A nanobody against a LytTR family regulator from Pinibacter

The nanobody covers a patch of strands and loops on a LytTR family transcriptional regulator from Pinibacter, where methionines, a leucine and aromatic rings lie among charged side chains. All structures and binding outcomes here are computed, and none is measured.

Target sequence: MKSYFFVRHNSMMHKVNFSEIVFIEGCRNYVKIHTQVNMFMSLANMKDLEDVLPGDQFIRIHKSFIVNVDKINLLSKNEVCINKQQCFPVGETFRDKVDSFISSNLI

Starting nanobody: QVQLVESGGGLVQAGGSLRLSCAASGSIISDYDLGWYRQAPGKQRDFLAVIITDGNEAYADSVKGRFTISRDNAKNTAYLQMNSLKVEDTAVYYCAAEKSIFSTKQYWGQGTQVTVSS

A model of the two together, with the target as the first chain:
């Protein structure tokens, strides 16, 4: 089971462990992979990243956001939050997936 | 709102160099990811390079090693240095600005023609 990938950063290839990733944001032609201490830009697309990342560790909540479930602290129907100041909207077409995630993990 | 104006295009011989400029107004470019694209006759617009807000750069394989993106925040201007030009680089070159993950707006210049002759 793969737990990492490499991204190009400053002319070197940098290993990014999946556990380091907090969230990924999508731009038109590239993505930004955010860890707690760094940000890496890649020409990959969101769909390919969604397919590579473990489905039990990451959830795509918006056309432009994939979030590490281990880093989520607050949830609602409309947003997913890493902390009080960092919340991401849930896209309309992703609402059922997020609702299912909430239901499966609510005590 | 950001307005972008490309300049520096023209006619150049194969193997030559050219530096394109993208002057921005209406907003500060340090808040934007800045990109260069091109469109050759009869083809779709192709991504070439991007420089993001923290200064990291990425290049399409077709131009890596030959083209260099940069910016000067004090002049509110982005640049594309093009070296070792080939006839296949002939195109209209566009700069683009994209701000935030919460904004879907992308701003484009009108383009500047680059023609590479053999």
């Amino acid at each position: 089971m793969k737990s990492y990938f490499f991204v190009r950063h400053n002319s070197m290839m940098h290993k990014v462990n999946f556990s380091e990733i907090v969230f990924i944001e999508g731009c038109r032609n590239y993505v930004k992979i955010h860890t707690q201490v760094n940000m890496f830009m890649s020409l990959a697309n969101m769909k390919d990243l969604e397919d590579v990342l473990p489905g039990d560790q990451f959830i795509r909540i918006h056309k432009s956001f994939i979030v590490n479930v281990d880093k989520i602290n607050l949830l609602s129907k409309n947003e997913v939050c890493i902390n009080k100041q960092q919340c991401f909207p849930v896209g309309e077409t992703f609402r059922d997936k997020v609702d299912s995630f909430i239901s499966s993990n609510l005590i | 709102q950001v307005q972008l104006v490309e300049s520096g295009g023209g006619l150049v011989q194969a193997g030559g160099s050219l530096r394109l400029s993208c002057a921005a107004s209406g907003s500060i470019i340090s808040d934007y990811d800045l990109g260069w694209y091109r469109q050759a006759p009869g083809k779709q617009r192709d991504f070439l390079a991007v420089i993001i807000t923290d200064g990291n750069e990425a290049y399409a394989d077709s131009v890596k090693g030959r083209f260099t993106i940069s910016r000067d925040n004090a002049k509110n201007t982005a640049y594309l240095q093009m070296n070792s030009l080939k006839v296949e680089d002939t195109a209209v070159y566009y700069c683009a600005a994209e701000k935030s993950i919460f904004s879907t707006k992308q701003y484009w210049g009108q383009g500047t023609q680059v023609t590479v002759s053999s």

Numbering is sequential along each chain, with no antibody scheme. All mutations are in the binder, and each mutant is built on and compared with the current lead, initially the starting nanobody.

I101G+Q106D changes two CDR3 residues: I101 rests against target F23, E25 and F65, and Q106 hydrogen-bonds to target R28. With these mutations the binder is predicted to bind better, and the mutant becomes the current lead. The G101 backbone hydrogen-bonds to E25, D106 forms a salt bridge with R28, and binder Y37 and W108 also meet that arginine. Either mutation could account for the gain.

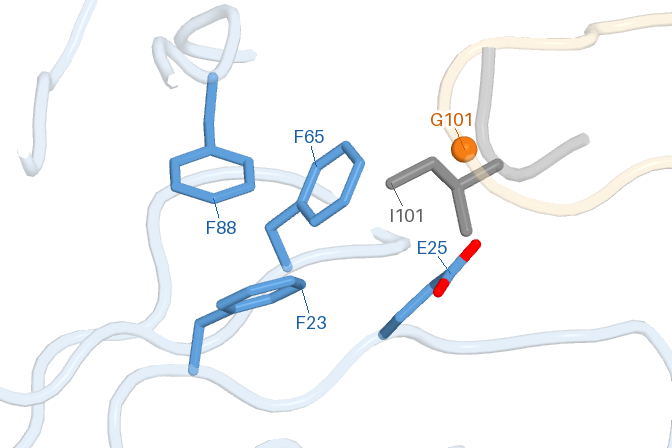
I101G beside target F23, E25 and F65, with the old side chain gray, the new residue orange and target residues blue. Throughout, dashed lines are the polar contacts of just the one model drawn; only those that persist from model to model count as bonds in the text.

S100N replaces a CDR3 serine that grazes target E25 and K32. Predicted binding is comparable, so the current lead stays. N100 only brushes E25, apparently exchanging one marginal contact for another.

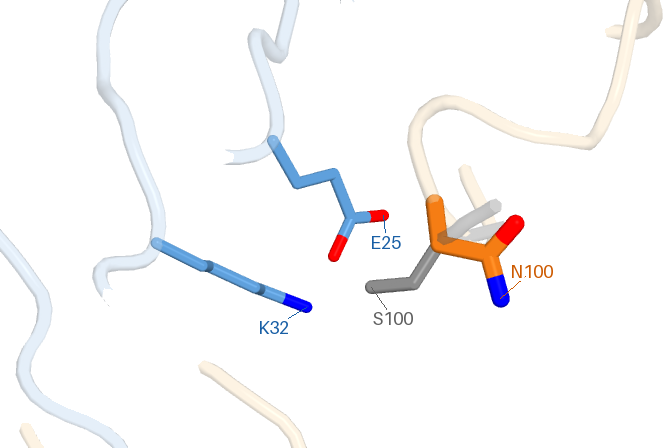
S100N with target E25 and K32.

D54M+F102Q alters CDR2 D54, at the fringe of target M39, and CDR3 F102, which lies against target F65, F88 and P89. The complex is expected to form less readily, and the pair is dropped. M54 reaches M39, but Q102 has no lasting contact and binder Y37 loses its packing with target N29. Leaving the hydrophobic patch probably costs more than the methionine adds.

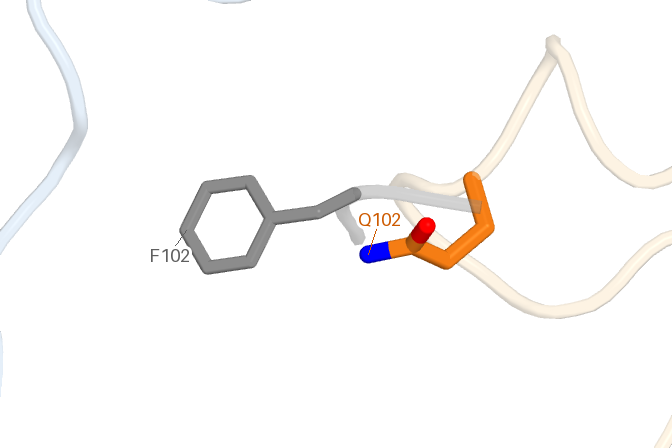
F102Q, with the old binder laid onto the new pose.

D33S+Y59F+G101F+F102L spans all three CDRs. D33 hydrogen-bonds to target Y30 and pairs with K32, Y59 skims target L43, G101 bonds to target E25, and F102 covers the patch around target F65. This mutant is predicted to bind far less tightly than the current lead and is discarded. It cannot be placed reliably on the target, so contacts offer no explanation, though losing the D33 charge and crowding position 101 are plausible causes.

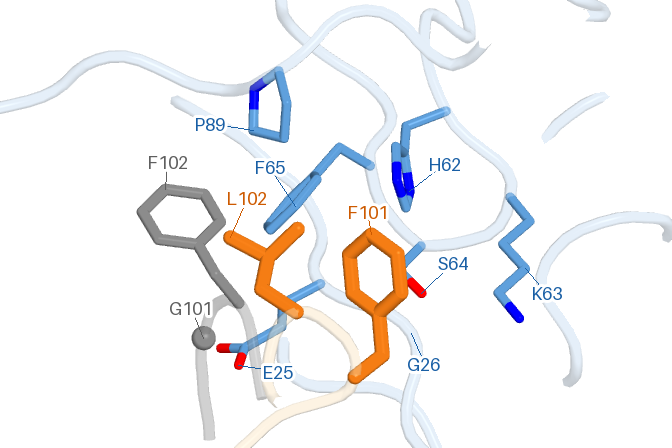
G101F+F102L laid onto the earlier design's pose, near target E25, F65 and P89.

I52K replaces a CDR2 isoleucine nestled among target Y30, K32, M39 and M41. The binder is predicted to bind far worse, and I52 stays. The modelled placement is uncertain, but a positive charge may be unwelcome beside K32 and the methionines.

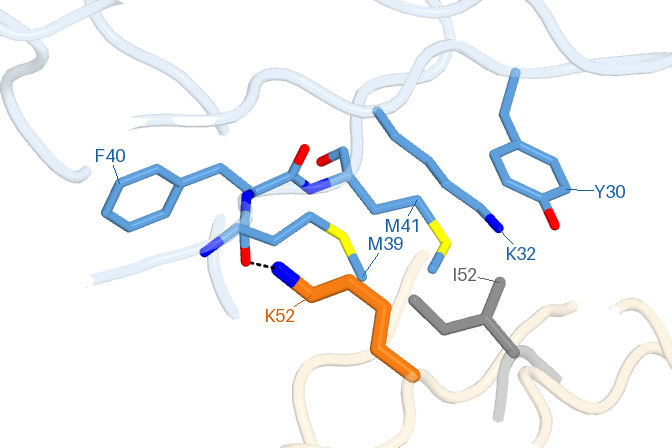
I52K with target Y30, K32, M39 and M41.

N56Q lengthens a CDR2 side chain that hydrogen-bonds to target H9. Computed binding is better, and this becomes the current lead. Q56 keeps that bond, lies against H9 and M41, and hydrogen-bonds to the target backbone at M39 and M41, although binder Y37 slips off target R28. The extra methylene seems to bring the amide within reach of the strand.

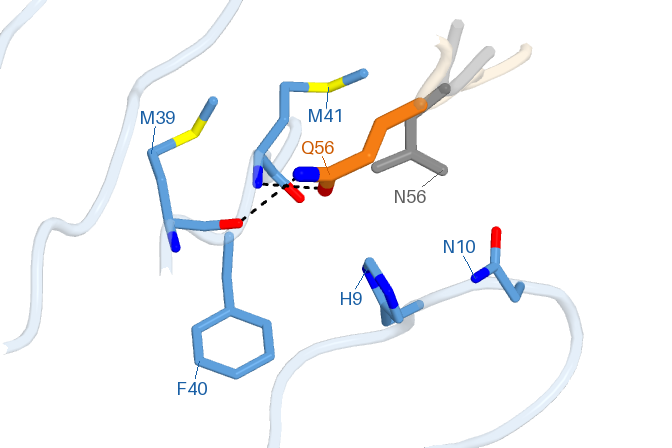
N56Q with target H9, M39 and M41.

S100N is tried in this background, where the serine hydrogen-bonds to target K32. The complex is expected to form about as readily, and serine is retained. N100 gives up the bond and merely grazes target E25, while binder Y37 returns to target R28, perhaps in compensation.

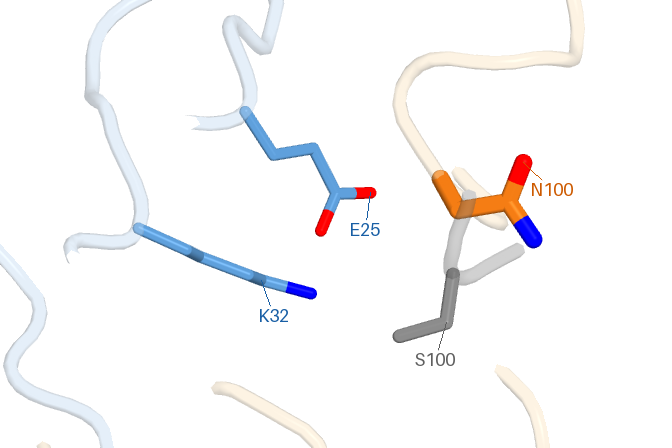
S100N near target E25 and K32.

A58I+F102E changes CDR2 A58, which touches target M41 and L43, and F102, now against target F65 and P89. The mutant is modelled as binding less tightly than the current lead and is set aside. I58 adds target S42 and binder E98 bonds to the backbone of target R28, but E102 finds no stable partner, and binder V50 and Q56 each lose an interaction with M41. A carboxylate likely suits the hydrophobic patch poorly, and the branched isoleucine may disturb its neighbors.

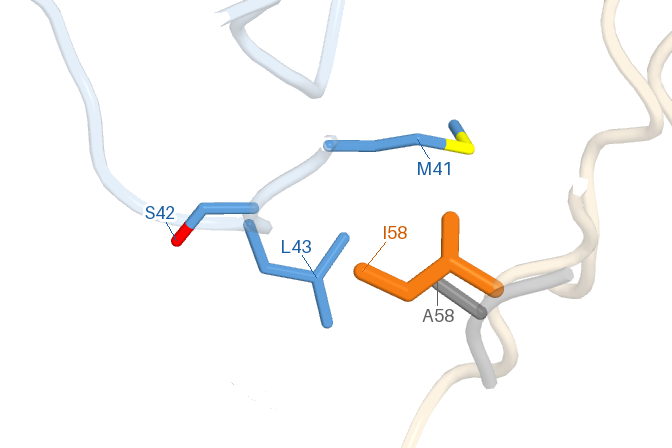
A58I with target M41, S42 and L43.

I28P+D31I+F102V+T104F alters two CDR1 residues without lasting target contacts, F102 on target F65 and P89, and CDR3 T104 at the edge of target R28. The binder is predicted to bind better, and all four mutations carry forward. P28 and I31 remain off the interface, V102 holds P89, and F104 only brushes R28. Elsewhere, binder Y37 meets R28, Q56 meets target F40, and E98 hydrogen-bonds to target Y30. The gain may be indirect and cannot be assigned to one mutation.

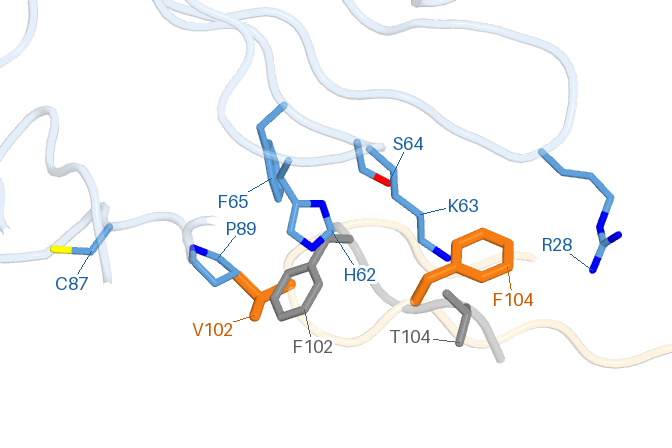
F102V+T104F with target R28, F65 and P89.

S100N now replaces a serine bonded to both target E25 and K32. Binding is expected to be comparable, leaving the current lead unchanged. N100 touches target C27 and hydrogen-bonds to Y30, while binder E98 gains a salt bridge to target R28 and Q56 leaves target F40. These exchanges appear to cancel.

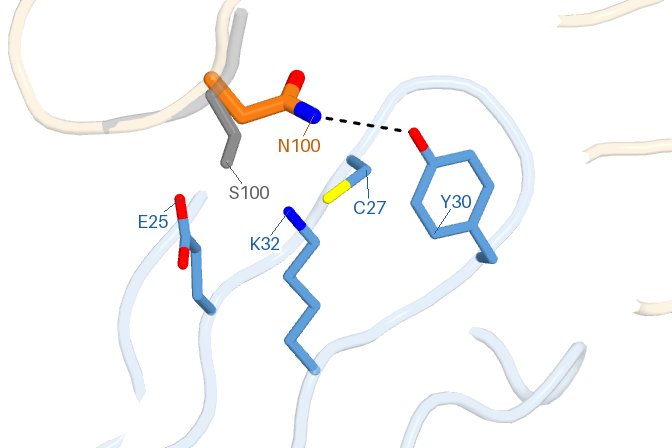
S100N with target E25, C27, Y30 and K32.

I52G+A58L removes the side chain touching target Y30, K32, M39 and M41 and enlarges the one on target M41 and L43. The complex is predicted to form more readily, making this the current lead. G52 hardly reaches M41, while L58 spreads across Y30, M41, S42 and L43. Leucine may take over some of the isoleucine's packing, though neither mutation is tested alone.

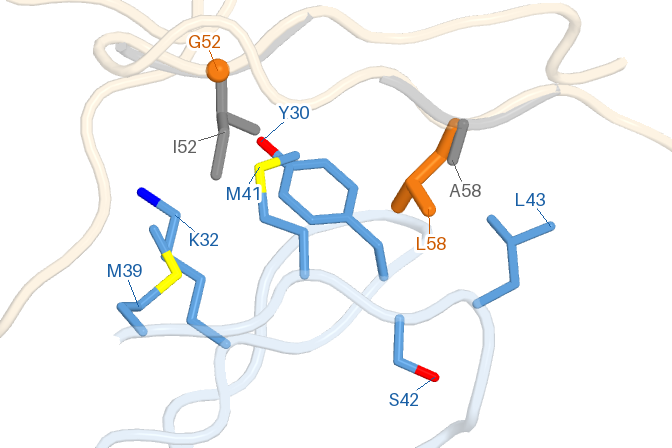
I52G+A58L with target Y30, M41, S42 and L43.

D33N neutralizes the CDR1 aspartate that contacts target Y30 and forms a salt bridge with K32. The mutant is computed to bind far less tightly than the current lead, so D33 stays. N33 preserves both the hydrogen bond and the packing with Y30, which points to the lost salt bridge as the cause.

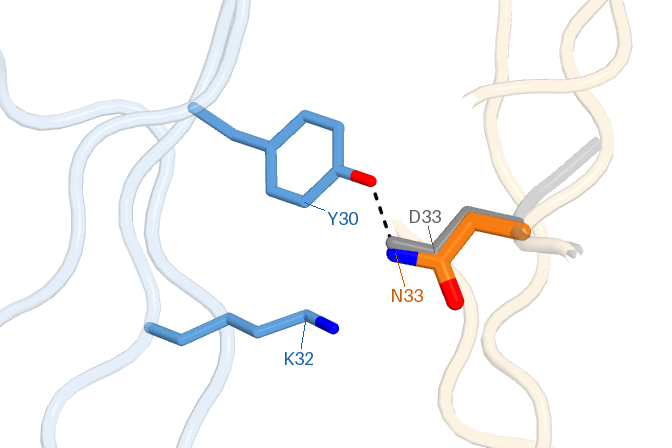
D33N with target Y30 and K32.

D54L+F104T changes two peripheral residues, with D54 skimming target M39 and M41 and F104 skimming target R28. The binder is predicted to bind far worse, and neither mutation is kept. Neither new residue holds a target contact, and binder Q56 loses its bond to the M41 backbone. These small changes do not readily explain so large a drop.

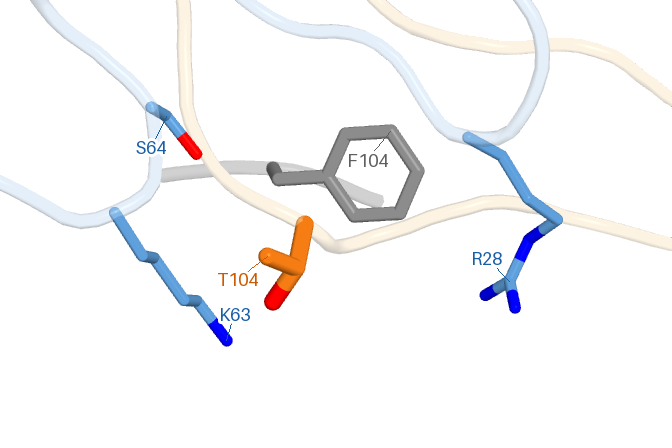
F104T with target R28, K63 and S64.

D106F replaces the CDR3 aspartate that forms a salt bridge with target R28. Predicted binding is better, and the mutant becomes the current lead. F106 lies against R28 as binder Y37 and W108 lose that contact, and V102 gains target F65. An aromatic ring can pack well along arginine, and here that seems to serve better than a charge pair.

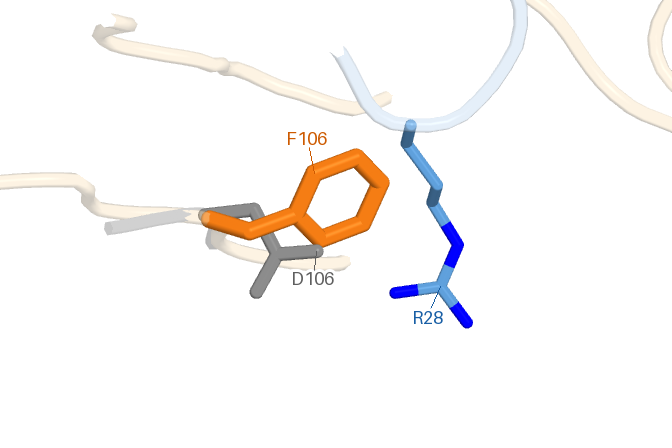
D106F with target R28.

V50R swaps out a CDR2 valine seated on target Y30 and M41. The complex is expected to form far less readily, and valine is retained. R50 touches the same residues, but binder L58 loses M41 and E98 loses its bond to Y30. The long, charged side chain probably disrupts the packing around it.

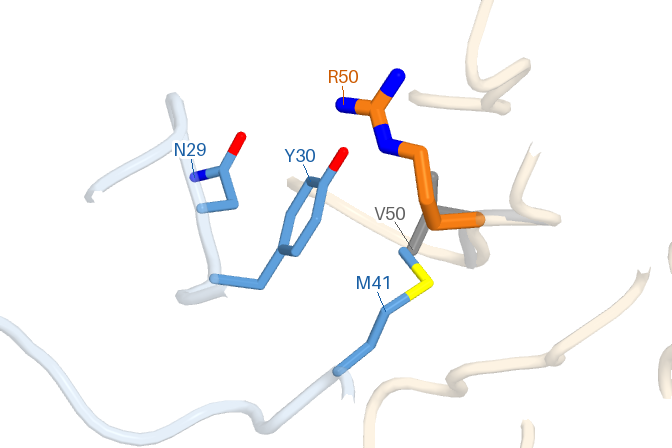
V50R with target N29, Y30 and M41.

Q56D+L58Q changes Q56, which touches target H9 and bonds to the M39 and M41 backbone, and L58, which covers target Y30 and M41 through L43. The mutant is predicted to bind far less tightly than the current lead and is dropped. D56 retains only packing with H9. Q58 bonds to the backbone of target R8 but gives up Y30 and S42, and binder V102 leaves target F65. Shorter reach at 56 and added polarity at 58 may both contribute.

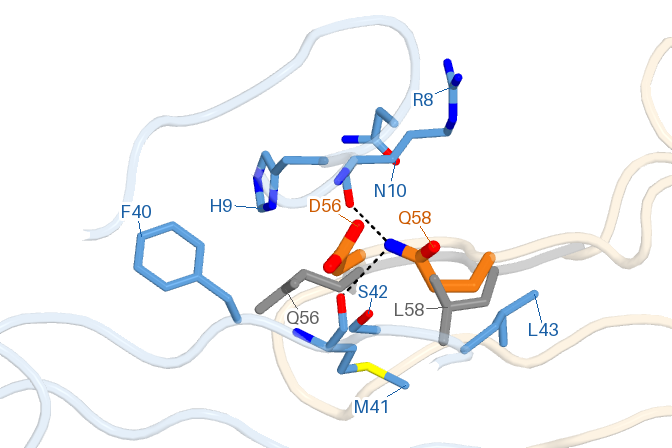
Q56D+L58Q with target R8, H9, M41 and L43.

The best design overall carries I28P+D31I+I52G+N56Q+A58L+I101G+F102V+T104F+Q106F relative to the start. It is predicted to bind far better than the starting nanobody, and its interface is modelled with confidence.

Final nanobody: QVQLVESGGGLVQAGGSLRLSCAASGSPISIYDLGWYRQAPGKQRDFLAVIGTDGQELYADSVKGRFTISRDNAKNTAYLQMNSLKVEDTAVYYCAAEKSGVSFKFYWGQGTQVTVSS

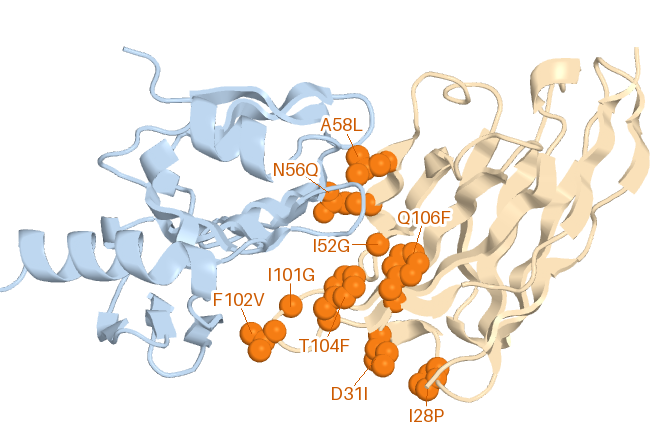
The whole final complex, with the target pale blue, the binder pale orange and side chains that differ from the start as orange spheres.

The predictions favor a binder with aspartate at 33 to pair with target K32, glutamine at 56 to reach the target backbone at M39 and M41, and phenylalanine at 106 against target R28, each supported by a single mutation. They also favor nonpolar packing over target Y30, M41 and L43 from binder V50 and L58, with framework Y37 and F47 on target N29 and CDR3 E98 bonding to target R28 and Y30. Combined mutations suggest, less firmly, glycine at 52 and 101 and a hydrophobic residue at 102 facing target F65, F88 and P89. Position 100 accepts serine or asparagine. The predictions argue against neutralizing 33 or placing long, positive side chains at 50 or 52. On the evidence of paired mutations, they also disfavor polar residues at 102, Q56D+L58Q and D54L+F104T.